Biochemist: A glutamine on one of the target's loops has several residues of our nanobody gathered around it. The target is a venom serine protease 34-like protein from Obtectomera, possibly just one domain of it.

Target: MIFKTLCFLLAVNYGVMQDRNCDFFQNVEPNQIYSVYSPGYPRNYTPGVQCRWYGVCPNGYHCRLDCPDINLPRSNMCSMDRLLISRTGDPQLSSAEYYCGRGTLSVTSVAQRLSIGLSTSSNSTGGRFACELRAQQ

Starting nanobody: QVQLQESGGGLVQAGGSLRLSCAASGNIFSISSVGWYRQAPGKEREFVAGIFGDLTIYADSVKGRFTISRDNAKNTVYLQMNSLKPEDTAVYYCAARLYNERDLYWGQGTQVTVSS

Computed backbone of the complex, before any changes:
């Protein structure tokens, strides 16, 4: 599997994302803002997709993620669909914090790495989210 | 479905080296990433190193001392651990993620003990 640069992939490949290859890597430059959008945003993603975004911020910086639009289906303990965030930068998201439902969030990574994921059930109704990733001193 | 078996752990003196192996079987062509984790007594499991396609990623505590690699002919991922410290003492686990699957597949773990 090959991670793709978030900025170029999101800007160039509107509308259709490769479900099997929904893995993104970004070296986050200072003073740049990178979009982290669910596949097909603003349309709902196809249920069953799994995606990962891995951000590496400059030495001495934290990664900041702001998500002004989260709309995932609600489910008991978010068992259906999850927006996953690892503030320690675990790229496999093995013990990430998770969210569902409607709302917003903002998080700052512990150090210079942030991992973000979308985990969805093939039985869900689909959903969407939009986030912005940046480096923060 | 994938099965993972770690091996290569043991007792080693500080400054020494060990090589861990993670042999994969089953639906191996669907593996999208493989990572090593470790858990010391009384601590949470933590990421150590991983392979994601052509990308390798290391935790800061092991960068420069540990090297992850793979041998696709043997369906095995290796963790070469050099300059070992007592703080590296832990059970080491490998974990694989498969395309279009939600959960990680875990091995059983292998003990690494680094004595002073």
């Amino acid at each position: 599997m090959i991670f793709k640069t978030l900025c170029f992939l999101l800007a160039v490949n509107y509308g259709v994302m490769q479900d099997r290859n929904c893995d993104f890597f970004q070296n986050v430059e200072p003073n740049q803002i990178y979009s982290v959008y669910s596949p097909g945003y603003p349309r709902n993603y196809t249920p069953g997709v799994q995606c990962r975004w891995y951000g590496v911020c400059p030495n001495g910086y934290h990664c900041r993620l702001d998500c002004p639009d989260i709309n995932l289906p609600r489910s008991n303990m978010c068992s259906m669909d999850r927006l996953l965030i690892s503030r320690t930068g675990d790229p496999q998201l093995s013990s990430a914090e998770y969210y569902c439902g409607r709302g917003t969030l903002s998080v700052t990574s512990v150090a210079q790495r942030l991992s973000i994921g979308l985990s969805t059930s093939s039985n869900s109704t689909g959903g969407r989210f939009a986030c912005e990733l940046r480096a923060q001193q | 479905q994938v099965q993972l078996q770690e091996s290569g752990g043991g007792l080693v003196q500080a400054g020494g080296s060990l090589r861990l192996s993670c042999a994969a079987s089953g639906n191996i062509f669907s593996i999208s990433s493989v990572g090593w984790y470790r858990q010391a007594p009384g601590k949470e499991r933590e990421f150590v190193a991983g392979i994601f396609g052509d990308l390798t990623i290391y935790a800061d505590s092991v960068k420069g001392r540990f090297t992850i690699s793979r041998d696709n002919a043997k369906n095995t991922v290796y963790l070469q651990m050099n300059s070992l410290k007592p703080e590296d003492t832990a059970v080491y686990y490998c974990a694989a993620r498969l395309y279009n699957e939600r959960d990680l597949y875990w091995g059983q773990g292998t003990q690494v003990t680094v004595s002073s």

Structural biologist: That is the target's Gln92, numbering each chain sequentially rather than by antibody convention. The binder's Ser33, Tyr37, Ala95 and Arg97 hydrogen-bond to it, and the target's Pro91 and Arg52 lie nearby. All structures and binding changes here are computed predictions, not measurements.

Biochemist: Each trial mutates the parent sequence, the best design so far. Does D54H+I57Y make the binder stick better?

Structural biologist: No, predicted binding is much worse, with no reliable pose. In CDR2, Asp54 has no steady contact, while Ile57 rests against the target's Tyr54 and Pro91. A tyrosine may be too bulky there.

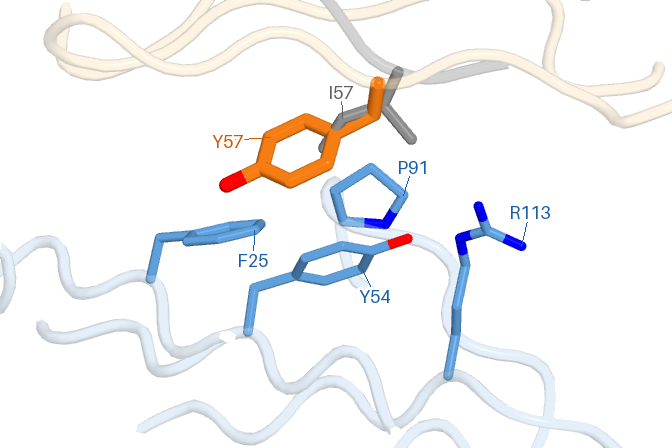
I57Y near the target's Tyr54 and Pro91, with the old side chain gray, the new one orange and target residues blue. Only one of the repeated predictions is pictured each time, with dashes for its possible hydrogen bonds; a bond that most other predictions lack is treated as absent in the text.

Biochemist: Is F52Y+L104I favourable?

Structural biologist: No, it is predicted to be strongly unfavourable, and the placement becomes uncertain. The binder's Phe52 lies against the target's Pro91 and Gln92, and its CDR3 Leu104 against Gln92 and Ser94. Either the added hydroxyl or the shifted branch could spoil that fit.

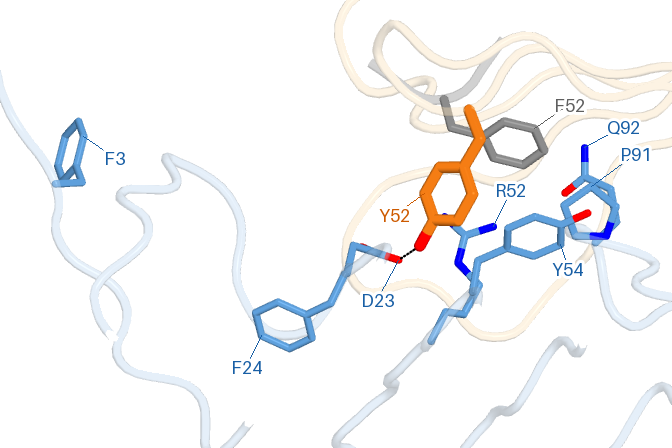
F52Y beside the target's Arg52, Pro91 and Gln92.

Biochemist: Does F52L+D103N reduce the binder's hold?

Structural biologist: No, the modelled hold becomes firmer. Leu52 keeps the target's Pro91 and trades Gln92 for Arg52, while the binder's Tyr58 gains a backbone hydrogen bond to the target's Arg113. Position 103 in CDR3 has no steady contact either way. The smaller hydrophobe may fit better, though I cannot separate the mutations. Both enter the parent sequence.

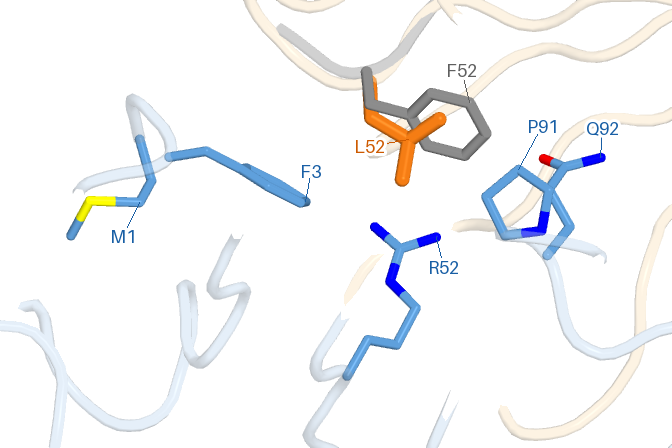
F52L with the target's Arg52, Pro91 and Gln92.

Biochemist: Does S32E+R102Y leave binding unchanged?

Structural biologist: No, predicted binding drops steeply, leaving no dependable pose. Ser32 in CDR1 only grazes the target's Arg52, but Arg102 in CDR3 hydrogen-bonds to the target's Ser119 and the backbone of Ser79 and Met80. Tyrosine probably cannot replace arginine's several donors.

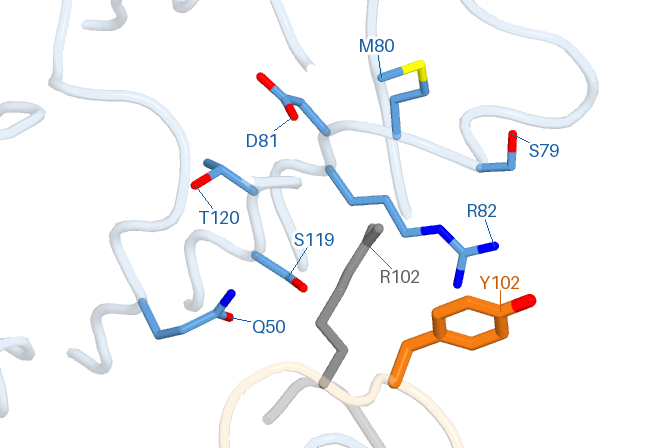
R102Y near the target's Ser79, Met80 and Ser119.

Biochemist: Is G53D+E101K expected to increase affinity?

Structural biologist: No, a large decrease is expected. Neither original residue has a steady contact. Asp53 in CDR2 forms a salt bridge with the target's Arg20, and Lys101 in CDR3 brushes Gln50. However, the binder loses Ser33's packing on Gln92, Leu52's on Pro91 and Tyr58's bond to Arg113, which may outweigh the new bridge.

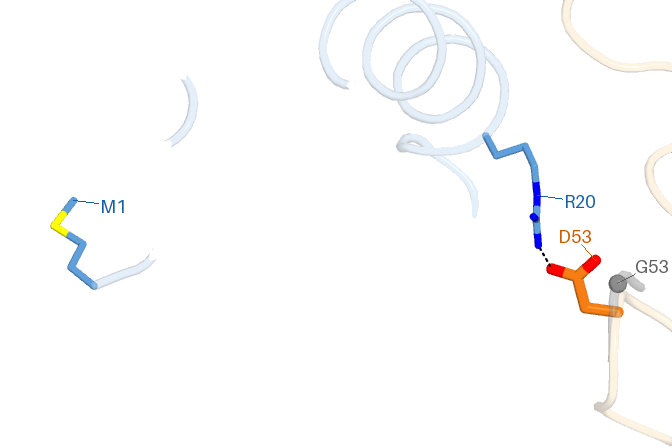
G53D with the target's Met1 and Arg20.

Biochemist: Does L52Y+L55I improve binding?

Structural biologist: No, it is predicted to be far worse, and the complex is poorly defined. Leu52 sits against the target's Arg52 and Pro91, and Leu55 in CDR2 against Phe25. Tyrosine at 52 again accompanies a loss, so a large polar ring may not suit it, though isoleucine's branching could also matter.

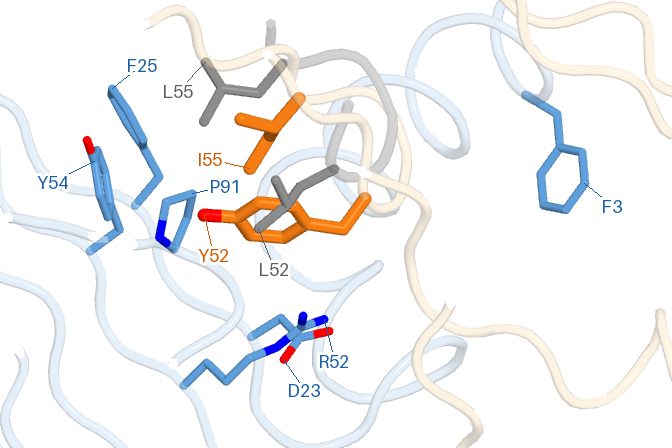
L52Y and L55I near the target's Phe25, Arg52 and Pro91.

Biochemist: Is L55Q+A59K a favourable change?

Structural biologist: No, the prediction is very unfavourable, with no trustworthy arrangement. Ala59 in CDR2 has no lasting contact, whereas Leu55 covers the target's Phe25. A polar amide is plausibly a poorer partner for that ring.

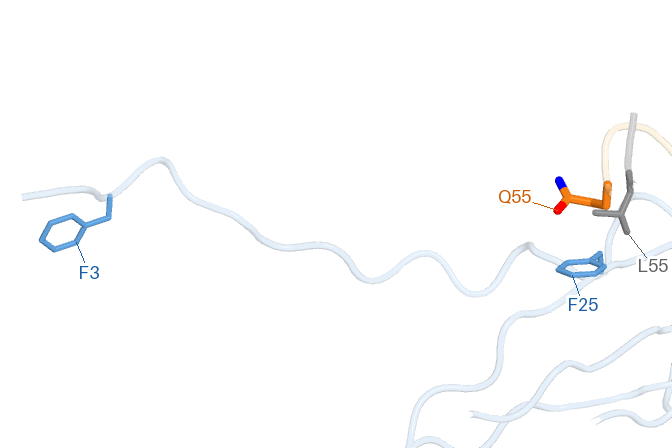
L55Q beside the target's Phe3 and Phe25.

Biochemist: Does Y99N+N100I loosen the hold?

Structural biologist: Yes, the predicted hold is reduced, and the pose shifts. In CDR3, Tyr99 leans on the target's Arg20, while Asn99 merely skims Gln50. Ile100 packs against Gln50, Arg52 and Ser119, where Asn100 hardly touches the target. Other contacts appear, but the binder's Tyr37 leaves Ser94 and Arg102 loses its bond to Ser79, so the new packing seems to come at a price.

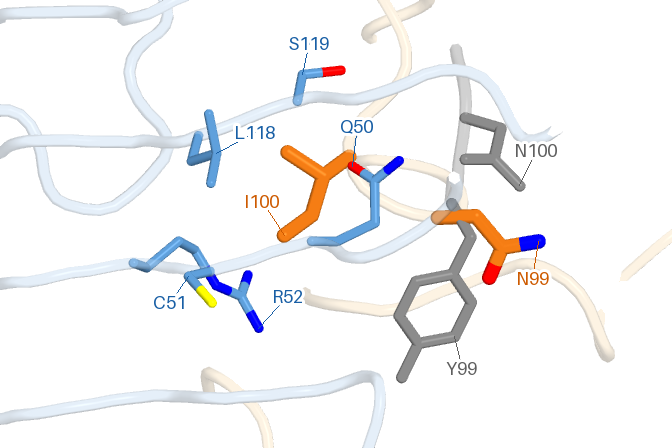
N100I and Y99N near the target's Gln50, Arg52 and Ser119, with the old binder laid onto the new pose.

Biochemist: Does binding stay the same with S32Q+L52M?

Structural biologist: No, computed binding falls sharply, and no convincing pose emerges. Both original residues border the target's Arg52, and Leu52 also meets Pro91. Longer, flexible side chains may fit poorly there; hydrophobicity at 52 does not guarantee a good result.

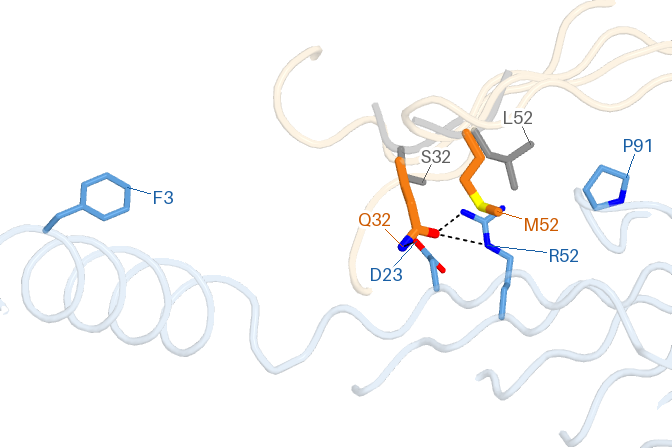
S32Q and L52M around the target's Arg52 and Pro91.

Biochemist: Should S33Y+Y58S raise affinity?

Structural biologist: No, a large fall is expected, with the docking unresolved. Ser33 in CDR1 hydrogen-bonds to the target's Arg52 and Gln92, where tyrosine would probably crowd. Tyr58 in CDR2 bonds to Arg113 through its backbone, which serine could also do, though its ring may support the loop.

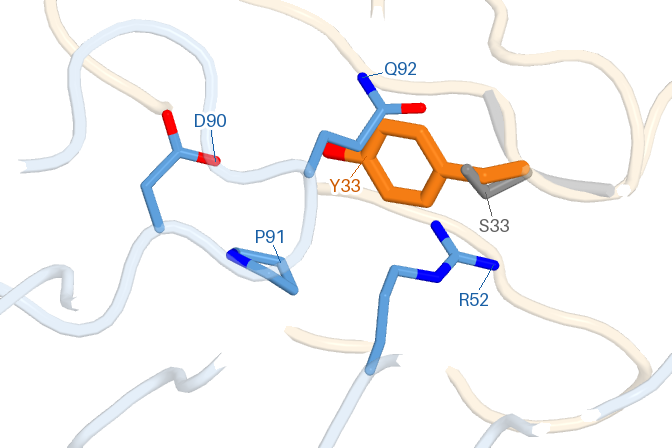
S33Y near the target's Arg52 and Gln92, with the variant laid onto the earlier design's pose.

Biochemist: Does S32Y+Y99Q make the binder stick better?

Structural biologist: No, modelled binding is much worse, without a credible pose. The mutations put a large ring where Ser32 grazes the target's Arg52 and remove the ring lying on Arg20. Either could be responsible.

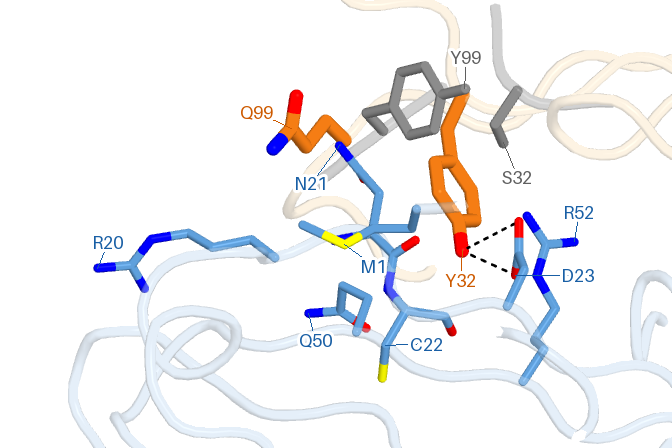
Y99Q and S32Y near the target's Arg20, Asn21 and Arg52.

Biochemist: Is I57V+Y99R favourable?

Structural biologist: Yes, it is predicted to be favourable. Val57 keeps isoleucine's contacts with the target's Tyr54 and Pro91, and Arg99 rests on Asn21 where tyrosine meets Arg20. The binder's Arg102 is also no longer close to the target's Arg82, perhaps easing repulsion. Neither mutation earns the credit alone, and both join the parent sequence.

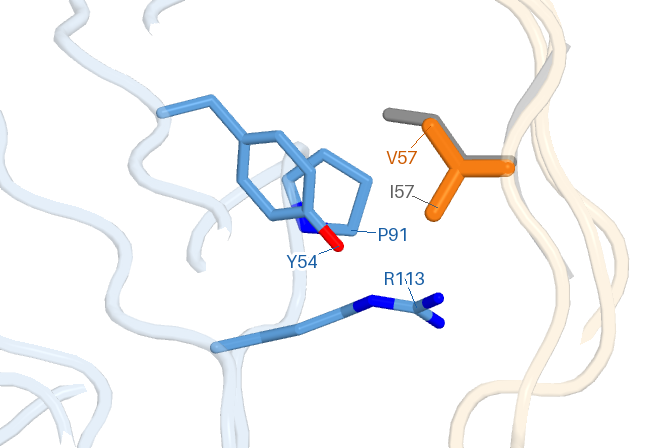
I57V with the target's Tyr54, Pro91 and Arg113.

Biochemist: Does N100G+R102L weaken the hold?

Structural biologist: Yes, the predicted hold is greatly reduced, and the pose is uncertain. Asn100 just brushes the target's Gln50. Arg102 now lies against Gln50, Ser119 and Thr120, bonding to Ser119 and the Met80 backbone. Leucine's side chain cannot form those bonds, and glycine may loosen the loop.

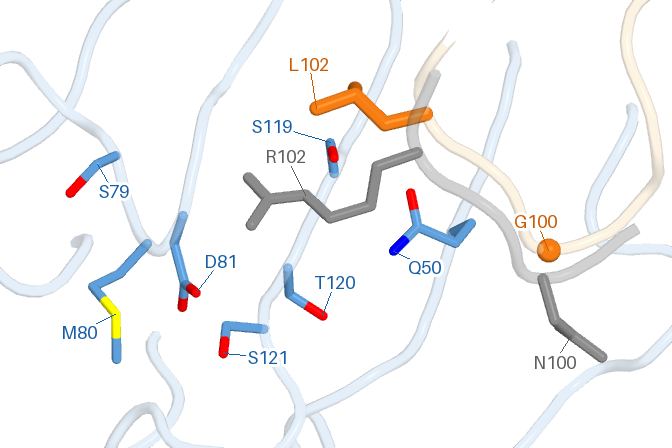
R102L and N100G near the target's Gln50, Met80 and Ser119.

Biochemist: Does R97Q+N100G leave binding unchanged?

Structural biologist: No, predicted binding goes far down. Arg97 in CDR3 packs against the target's Arg52 despite their like charges and bonds to the Gln92 backbone. Gln97 hydrogen-bonds to Arg52 but loses that backbone link, while Gly100 makes only glancing contacts. The binder's Ser33 also stops packing on Gln92, and Arg102 nears the target's Arg82 again. Arginine's reach may matter more than its awkward charge.

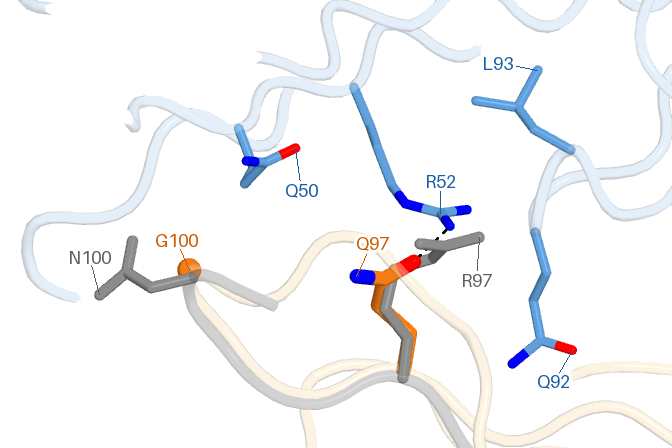
R97Q and N100G with the target's Gln50, Arg52 and Gln92.

Biochemist: Is S32G+R102L expected to increase affinity?

Structural biologist: No, a steep decrease is expected, with no settled placement. In this parent sequence Ser32 hydrogen-bonds to the target's Arg52, and Arg102 to Met80 and Ser119. Both replacements remove the groups making those bonds, a likely cause.

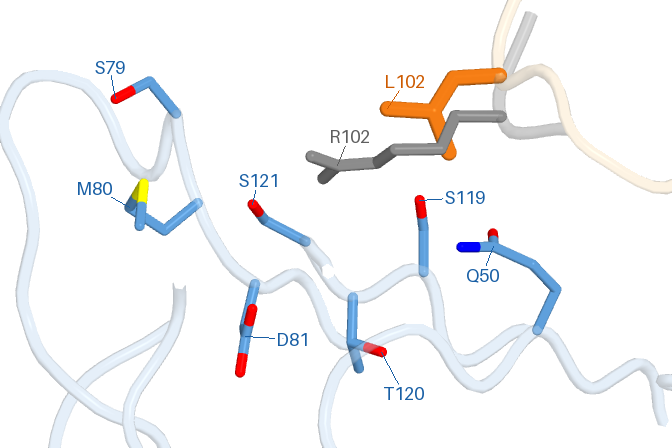
R102L beside the target's Met80, Ser119 and Thr120.

Biochemist: Does R97Q+E101R improve binding?

Structural biologist: No, computed binding is far worse. Gln97 again bonds to the target's Arg52 and gives up the Gln92 backbone, while Arg101, like Glu101, only skims Gln50. The binder also loses Ser32's bond to Arg52 and Arg102's packing on Thr120. The repeated loss points toward keeping Arg97, though it never changes alone.

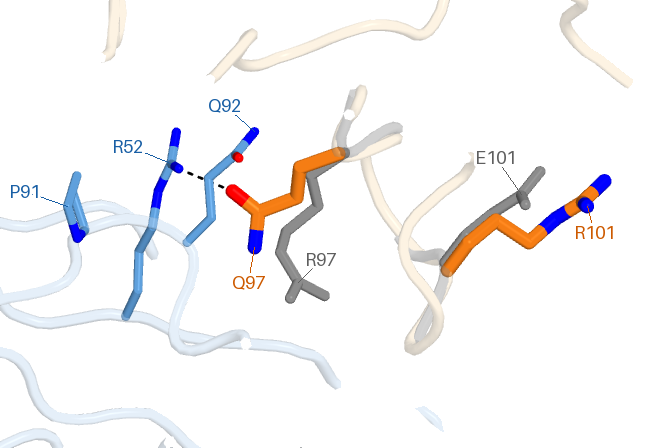
R97Q and E101R near the target's Arg52 and Gln92, with the old binder laid onto the new pose.

Biochemist: Is E101R+R102L favourable?

Structural biologist: No, it is predicted to be very unfavourable, and the pose is unreliable. Glu101 scarcely meets the target's Gln50, while Leu102 lacks Arg102's donors for Met80 and Ser119. An arginine one position earlier apparently cannot compensate.

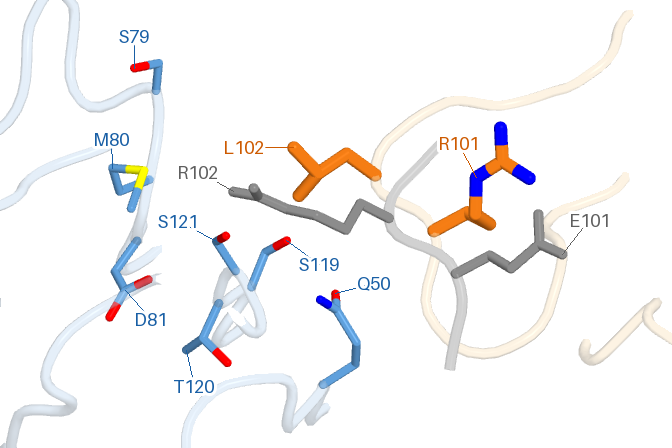
R102L and E101R near the target's Gln50, Met80 and Ser119.

Biochemist: Which design is best overall?

Structural biologist: The one carrying F52L+I57V+Y99R+D103N. It is predicted to bind better than the start, with moderate confidence in its interface.

Final nanobody: QVQLQESGGGLVQAGGSLRLSCAASGNIFSISSVGWYRQAPGKEREFVAGILGDLTVYADSVKGRFTISRDNAKNTVYLQMNSLKPEDTAVYYCAARLRNERNLYWGQGTQVTVSS

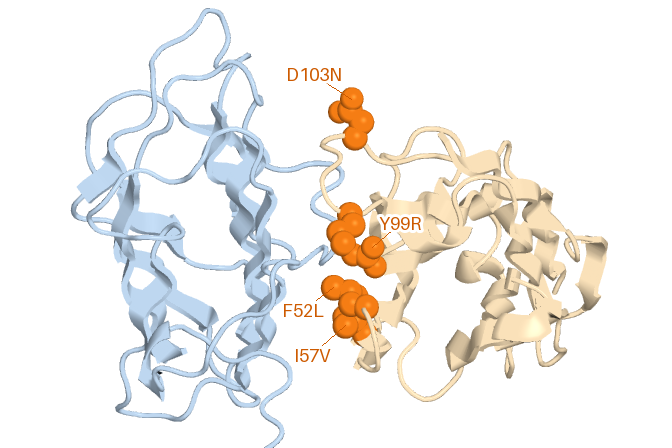
The final complex, with the target pale blue, the binder pale orange and side chains that differ from the start as orange spheres.

Biochemist: What does this target want from a binder?

Structural biologist: The predictions favor serines at binder positions 32 and 33 to hydrogen-bond with the target's Arg52, and Ser33, Tyr37, Arg97 and the Ala95 backbone to bond with Gln92. They favor Arg102 reaching the target's Met80 backbone and Ser119. Compact hydrophobes suit CDR2: Leu52 and Val57 against the target's Pro91, and Leu55 against Phe25. Arg99 and Asn103 accompany the gains. The binder's Phe47, Leu104 and Trp106 pack along the target's Asp90 to Ser94 loop, and its Asp60 pairs with Arg113.

The predictions argue against replacing Ser32, Arg97 or Arg102, putting tyrosine at 33, 52 or 57, or gaining an outlying salt bridge at the expense of central packing. Since mutations always come in pairs, each single-position preference remains an inference.